# Design review: a minibinder for a putative Bacillota nitroreductase

The surface covered by the binder was made mostly of loops, with short stretches of helix and strand. It combined exposed methionine and phenylalanine side chains, a leucine-bearing helix and a cluster of arginines. It belonged to a putative nitroreductase TM1586 domain-containing protein from Bacillota, and the sequence used may be one domain of that protein.

Target sequence: MNNYEAIFARKSVRHYLMEELPAETLDQIEIYSREVLSLFGGMETECRVISRSDRAVGASGMFSVTAPYYLALYSEPHDKSLMNAGFIMEQIALYMCTIGLGTCFIGRNILKKSWQVHRDKEFAVLLAFGKSRDSHVRKPIEARRMGMDELCVYKEVPRQWMKQLLEAARMAPSSMNSQPWRFVVYDNRIHIFSKKRGSDELNRLEELNFGIMFANMMVVAEELWLDVDLIRLDELSQKNFPNNQYVLSAILRP

The binder was a 65-residue chain with three helices and a short C-terminal tail.

Starting design: VLDIDDPNVTMDAVIAEIRRLAADEALRDALNPFLLPVFEKYLNSDDPDAREQAKEIYGSVPDDG

Predicted starting complex, target first:
Amino acid sequence: MNNYEAIFARKSVRHYLMEELPAETLDQIEIYSREVLSLFGGMETECRVISRSDRAVGASGMFSVTAPYYLALYSEPHDKSLMNAGFIMEQIALYMCTIGLGTCFIGRNILKKSWQVHRDKEFAVLLAFGKSRDSHVRKPIEARRMGMDELCVYKEVPRQWMKQLLEAARMAPSSMNSQPWRFVVYDNRIHIFSKKRGSDELNRLEELNFGIMFANMMVVAEELWLDVDLIRLDELSQKNFPNNQYVLSAILRP
Amino acid sequence: VLDIDDPNVTMDAVIAEIRRLAADEALRDALNPFLLPVFEKYLNSDDPDAREQAKEIYGSVPDDG
């Protein structure tokens, strides 16, 4: 299994075996975390492996996930730090899936305050991981995702590579499985919008979801050997859309 | 599943329903469809305590996909 195949196989694992992982496995994860591509260049990030013995994750709440390990991503302060963090962490979660590990994105409020700053970087996203008690994978049909017709407005007939990018985007995890992304599809580009939320705090947290979804798109682009750029078009970013917010465009370079 | 549009439903009842649905794996499929309308209603509530509770719950929700 590679990262592309993991897009369609991974699930949120909530029940873990509490056994320790081999040191070699943890080393491979840390090496991969330093090598994974970021969405935005020039933004410094660092991952930190946390074990249960560190007691860095709070006591049980209504959404607690008890795992043998957590991976915390820290980022320098930046307006796009959460989108970049989601982009990085999804690639790491897909990699963990390829080596037989279960993963689950954890609510940011679960990490204890004393752990929310590291080396002048701010905490951005938390991932639970370990060996799953059950299967760490599922069939793609078991993912409860919206249909493509609900997510997309087709202005032109999509090419096959766009269909493959959009299917990977559709499979992306999101908070509450909210699937906040909407796509306007042309034959050489996709304009990506977010459903608007009622507060700036929630809109900032939506950037994490979009980073995760963009990682899925770009894993597919790499698999297909496509030069796809994720860029912000000035023309669209100046428009006000009543129910949606323009995020980025996916554009195939010739 | 609790009807959040019933004028007799309180935020405390909503939180109790979220806790009930979250505690049982068999009820997980009902949790996420319940959470989204809760947040859309209460994140815009005129009651500042209900807004703060909704924000706190939202920030603790894991991905369920």

All structures were modeled, and all binding outcomes were predicted from those models rather than measured. Each mutant was compared with the working design, meaning the best design up to that point.

## The loop after helix 1 and the tail

The first mutant had histidine in place of Glu25, a binder loop residue that only grazed target His15. Once this edit was introduced, the prediction was for looser binding. The mutant could not be placed on the target reliably, so its contacts remained uncertain. Losing a negative charge near an arginine-rich surface may have mattered. Glu25 was kept.

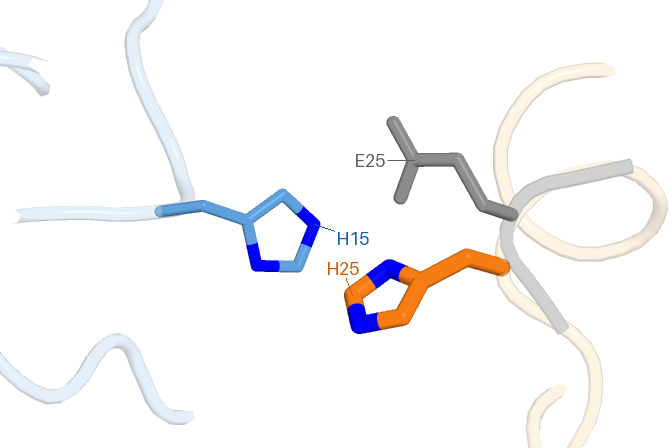
Histidine in place of binder Glu25 beside target His15, with the old side chain gray, the new one orange and the target blue. These views use one predicted model apiece and draw its polar contacts as dashes; the text counts only contacts that most of the models share.

Next came phenylalanine in place of Asp63 in the binder's tail. The aspartate lay against target Phe105, Pro173 and Ser174, and its backbone hydrogen-bonded to target Ser12, Arg14 and Phe105. Predicted affinity after the edit stood above that of the working design. The backbone bonds to Arg14 and Phe105 survived, while the ring settled among target Phe105, Ser174, Ser175, Leu208 and Ile212. Binder Pro62 also reached target Ile106, and the backbone of binder Gly65 bonded to target Arg10. This largely nonpolar pocket probably suited an aromatic ring better than a carboxylate, which is costly to remove from water. The edit was carried forward.

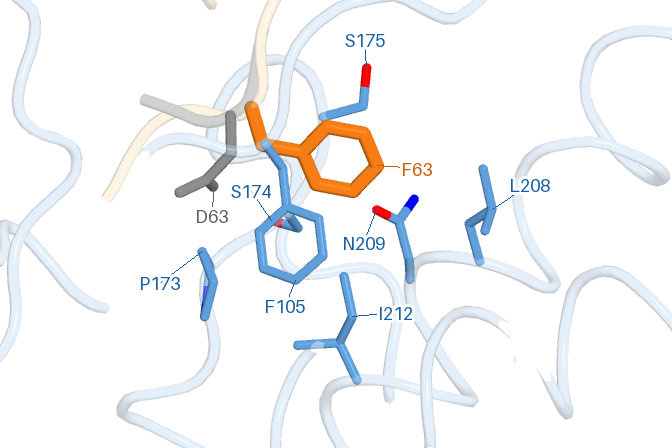
Phenylalanine in place of binder Asp63, among target Phe105, Pro173, Ser174, Ser175, Leu208 and Ile212.

## Along the three helices

Lysine in place of Ser60 altered the end of binder helix 3, where the serine brushed target Phe63, Gly107, Asn109 and Ile110. The edit seemed to leave predicted affinity where it was. The lysine rested against target Asn109 and Ile110, but binder Pro62 lost its contact with target Ile106, so a gain and a loss may have canceled. The working design was unchanged.

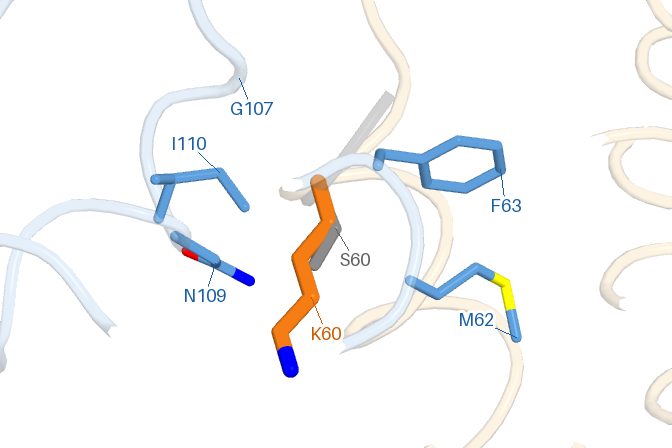
Lysine in place of binder Ser60, near target Phe63, Gly107, Asn109 and Ile110.

The binder was then changed by glutamate in place of Asp49, a helix 3 residue with no lasting contact on the target. What followed for computed binding was no net effect. The glutamate also stayed clear of the target, and a slightly longer side chain of the same charge presumably mattered little there. Asp49 stayed.

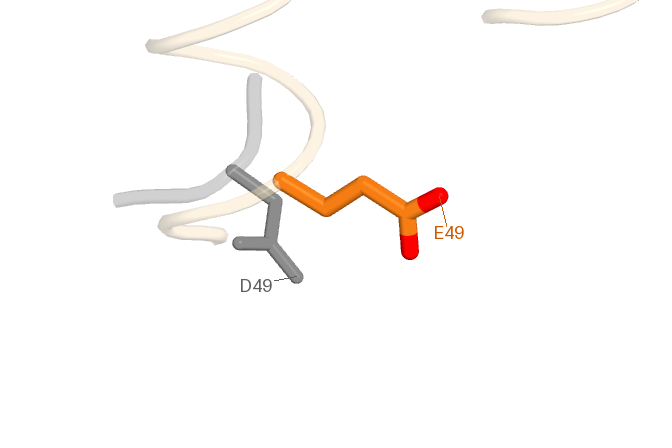
Glutamate in place of binder Asp49, with no target residue near enough to be drawn.

In binder helix 1, isoleucine was put in place of Arg19, which leaned on target Met62. With this edit, the model gave looser binding. Isoleucine still touched Met62, so the contacts did not explain the decline. The arginine's reach or charge may have been useful, or a β-branched residue may have suited the helix less well. The edit was dropped.

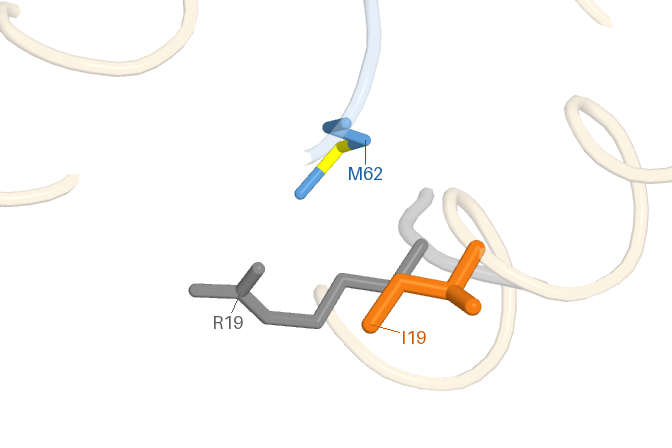
Isoleucine in place of binder Arg19, beside target Met62.

Alanine in place of Pro37 changed a position in binder helix 2 that did not consistently meet the target. The mutant's predicted affinity exceeded that of the working design. Alanine made no regular contact either, but binder Glu40, about a turn away, now lay against target Arg197 and hydrogen-bonded to the backbone of target Gly198. Binder Gly65 lost a backbone bond to target Ser12. Proline lacks the amide hydrogen that a regular helix uses, so replacing it plausibly let helix 2 present its other residues better. Ala37 joined Phe63 in the working design.

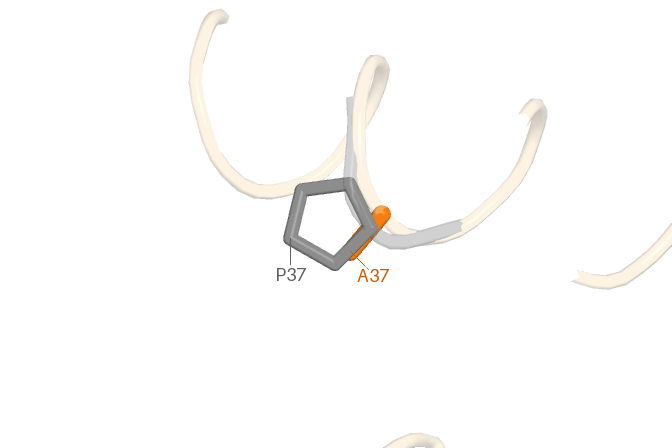
Alanine in place of binder Pro37, with no target residue close enough to appear.

Another mutant had lysine in place of Arg19, the binder residue lying on target Met62. Modeled affinity appeared to stay where it was. Lysine preserved that contact, although binder Leu36 parted from target Arg197. Set beside the isoleucine result, this suggested that a long, flexible, positive side chain suited the position, whether arginine or lysine. Arg19 was retained.

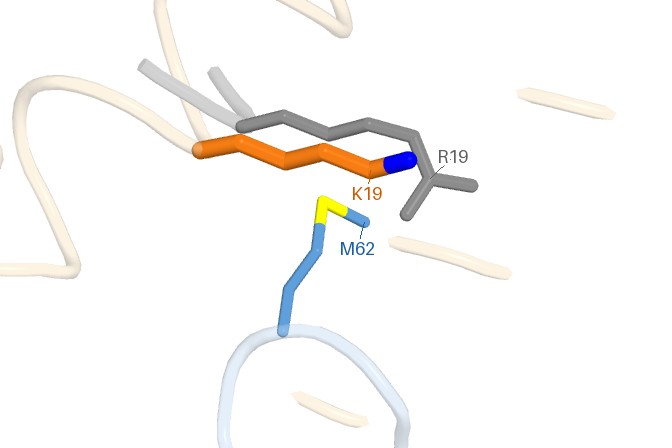
Lysine in place of binder Arg19, beside target Met62.

## The face over target Phe63 and Met176

Helix 2 of the binder was changed by tyrosine in place of Asn32, which touched target Met176 and hydrogen-bonded to its backbone. The predicted consequence was impaired binding. Tyrosine contacted target Met176 and Asn177 and bonded to target Arg14, but the bond to the Met176 backbone was gone. Binder Glu25 also lost a hydrogen bond to target His15, and binder Leu36 left target Arg197, while binder Gly65 regained its bond to target Ser12. The short amide probably fitted a spacing that the long phenol could not match. Asn32 was kept.

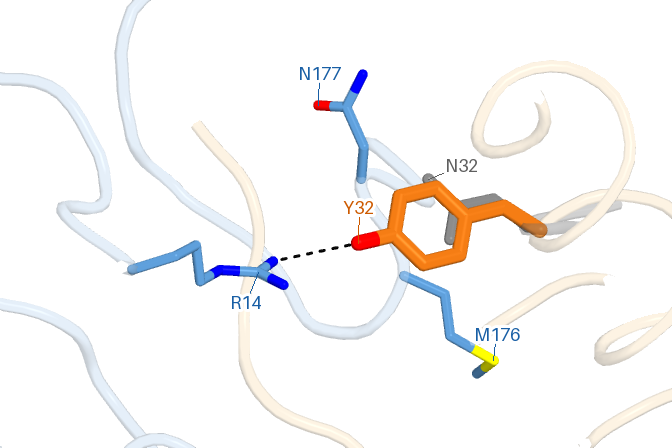
Tyrosine in place of binder Asn32, with target Arg14, Met176 and Asn177.

A turn along the helix, phenylalanine went in place of Leu35, a binder residue set against target Phe63 and Met176. Introducing it brought a prediction of far looser binding. The ring touched the same partners, but binder Glu40 lost its bond to target Gly198 and binder Asn44 left target Ser199, while binder Asp64 met target Met176. The extra bulk may have levered the far end of helix 2 away from the target. The edit was discarded.

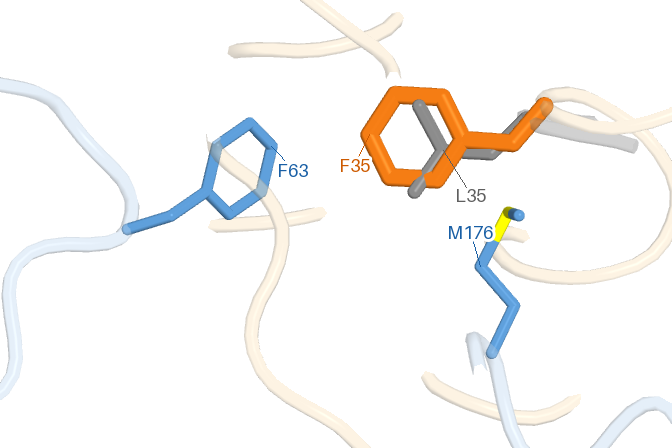
Phenylalanine in place of binder Leu35, with target Phe63 and Met176.

Arginine in place of Ile18 altered a binder helix 1 residue that covered target Met62 and Phe63. Computed affinity afterward stood far below that of the working design. The arginine kept the Phe63 contact, lost Met62 and brought its positive charge near target Arg14. Binder Ala22 and Leu35 both came off target Phe63, although new contacts formed elsewhere, including binder Ile15 with target Met62. Charge repulsion and disruption of a hydrophobic cluster were the likely causes. Ile18 remained.

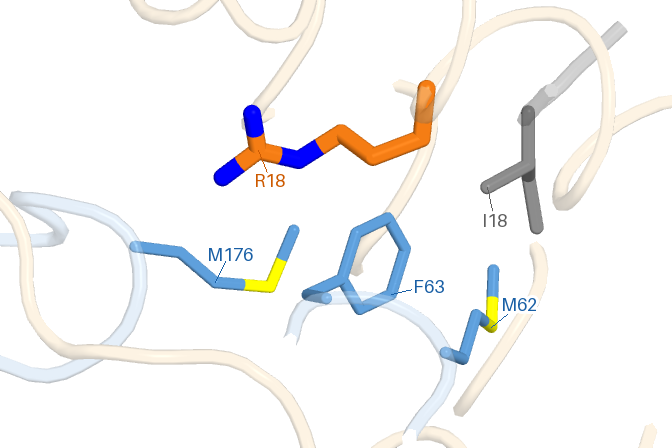
Arginine in place of binder Ile18, with target Met62, Phe63 and Met176.

Lysine in place of Ser60 was tried again, now in a binder carrying Ala37. The serine made only glancing contact with the target's own Ser60 and its Phe63, Gly107, Asn109 and Ile110. The edit appeared to leave predicted affinity higher. Lysine lay against target Ile110, probably through its aliphatic stem, and this time no contact was lost elsewhere. That may explain the difference from the earlier mutant, and it suggested that an edit's value could depend on the rest of the binder. Lys60 was carried forward.

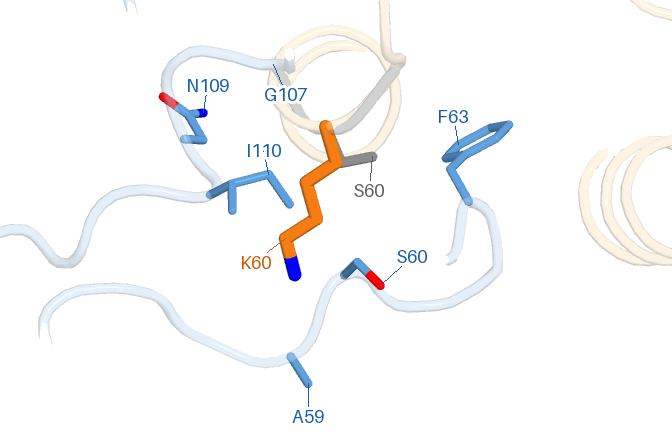
Lysine in place of binder Ser60, near target Ala59, Ser60, Phe63, Gly107, Asn109 and Ile110.

## The arginine cluster and the neighboring hydrophobic patch

The binder next received glutamate in place of Arg28, a helix 2 residue whose positive charge sat close to that of target Arg14. What followed in the prediction was weaker binding. The glutamate only skimmed Arg14 and formed no salt bridge. Binder Ile57 left target Phe63, binder Pro62 left target Val65 and binder Leu36 left target Arg197, while binder Tyr58 and Val61 picked up target Met176. Reversing the charge apparently disturbed the packing without earning an ion pair in return. Arg28 was kept.

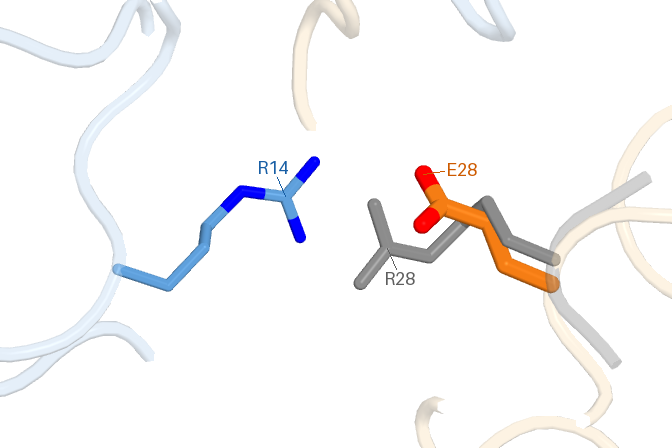
Glutamate in place of binder Arg28, beside target Arg14.

Isoleucine in place of Leu31 changed a binder helix 2 residue at the fringe of target Phe63. With it introduced, modeled binding was far looser. Isoleucine touched Phe63 just as lightly, so the local contacts did not account for so large a drop. Farther along, target Arg197 lost both its contact with binder Leu36 and its salt bridge with binder Glu40. Branching closer to the backbone may have upset the helix or its packing within the binder. Leu31 stayed.

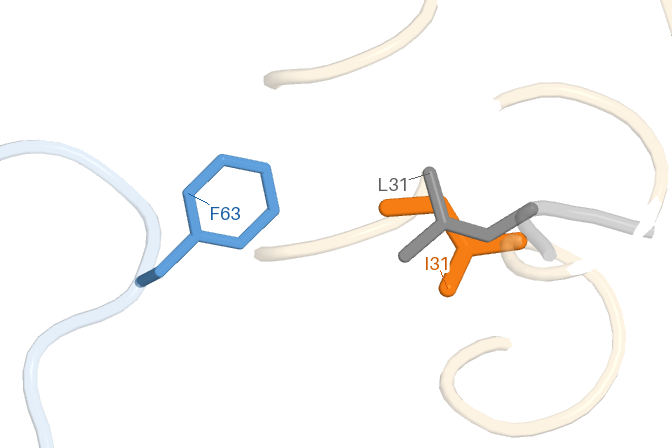
Isoleucine in place of binder Leu31, near target Phe63.

At the binder's C terminus, aspartate was put in place of Gly65, whose backbone hydrogen-bonded to target Arg10 and Ser12. Predicted affinity then stood below that of the working design. The aspartate exchanged those bonds for a salt bridge with target Arg138 and a backbone bond to target Arg145. Binder Leu36 and Glu40 again lost interactions with target Arg197. Glycine's small size and flexibility probably allowed a tail position worth more than the new ion pair. The edit was not kept.

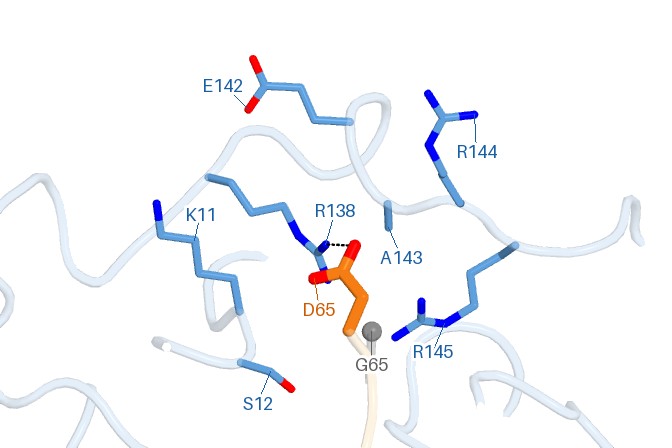
Aspartate in place of binder Gly65, with target Lys11, Ser12, Arg138, Arg144 and Arg145.

Tryptophan in place of Ile18 returned to the binder residue over target Met62 and Phe63. The edit seemed to leave computed affinity much lower. Tryptophan touched both partners, but binder Ala22 and Leu35 lost target Phe63, just as they had with arginine. Since a charged and an uncharged replacement shared this effect, excess size was a likely common cause. The working design kept Ile18.

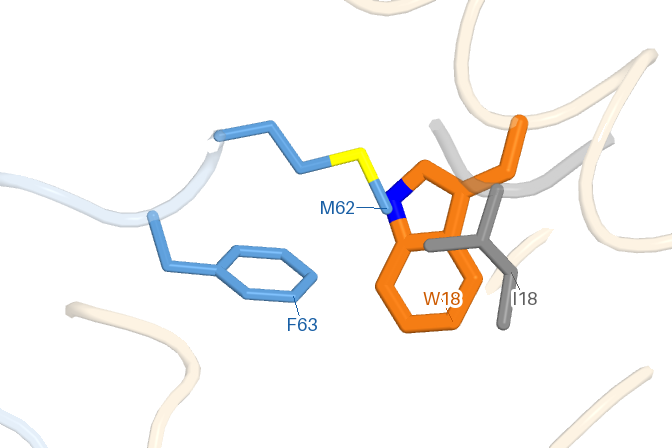
Tryptophan in place of binder Ile18, with target Met62 and Phe63.

## Helix 3 and the tail

Binder helix 3 was changed by leucine in place of Tyr58, which rested on target Leu202 and Leu205. The predicted result was enhanced binding. Leucine contacted target Glu201 and Leu202, binder Leu43 reached Glu201 as well, and the binder's Phe63 took over the contact with target Leu205. Binder Asn44 lost target Ser199. The smaller side chain may have let its neighbors settle closer to the target helix while keeping the patch nonpolar. Leu58 was carried forward.

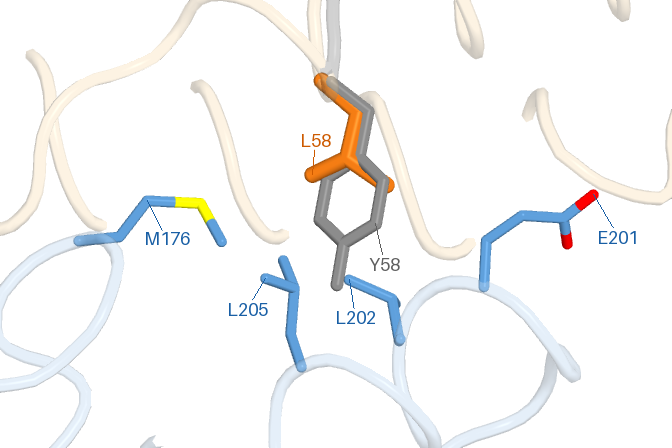
Leucine in place of binder Tyr58, with target Met176, Glu201, Leu202 and Leu205.

In the binder's tail, glutamate went in place of Asp64, which formed a salt bridge with target Arg14, shared a backbone hydrogen bond with target Ser174 and touched target Asn177. On introducing it, the prediction was for looser binding. All those interactions persisted, glutamate also touched target Met176, and binder Gly65 gained a backbone bond to target Arg138. The contacts therefore did not explain the loss, though the longer side chain may have held the same salt bridge at a greater conformational cost. Asp64 was retained.

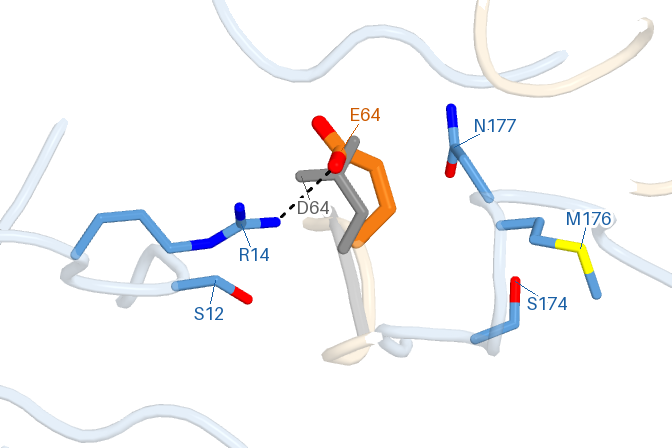
Glutamate in place of binder Asp64, with target Ser12, Arg14, Ser174, Met176 and Asn177.

## The whole interface

The best design combined alanine in place of Pro37, leucine in place of Tyr58, lysine in place of Ser60 and phenylalanine in place of Asp63. It was predicted to bind far better than the starting design, and its interface was modeled with confidence.

Final design: VLDIDDPNVTMDAVIAEIRRLAADEALRDALNPFLLAVFEKYLNSDDPDAREQAKEILGKVPFDG

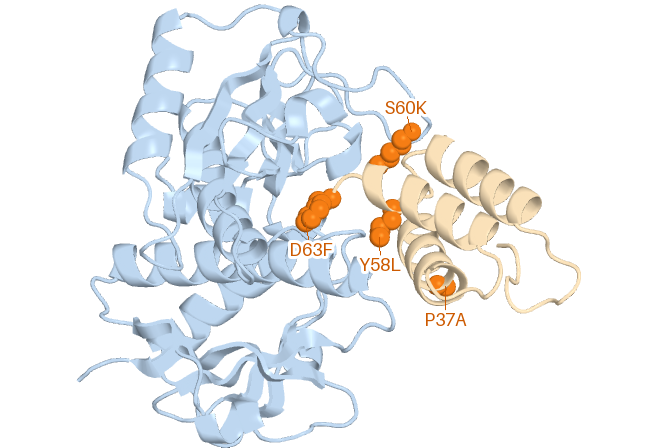
The final complex, with the target pale blue, the binder pale orange and the side chains that differ from the start shown as orange spheres.

The predictions favored a binder anchored by its tail, with phenylalanine at binder position 63 filling the pocket of target Phe105, Leu205, Leu208 and Ile212. Beside it they favored the short acid of binder Asp64 against target Arg14, and a terminal glycine bonding to target Arg10 and Ser12. In the binder's helices, they preferred leucine to tyrosine at 58, facing target Leu202, and alanine to proline at 37. Once that alanine was present, they also preferred lysine at 60, against target Ile110.

Over target Met62, Phe63 and Met176, the models favored the aliphatic side chains of binder Ile18, Leu31 and Leu35, the small hydrogen-bonding amide of binder Asn32, and a long positive residue at binder position 19. The changes most clearly to avoid were added bulk at binder positions 18 and 35 and altered branching at 31, which brought large predicted losses. The replacements tried for binder Glu25 and Arg28 were also disfavored. Despite the target's many arginines, adding acids near them did not improve predicted binding, which appeared to depend more on a close fit of shape.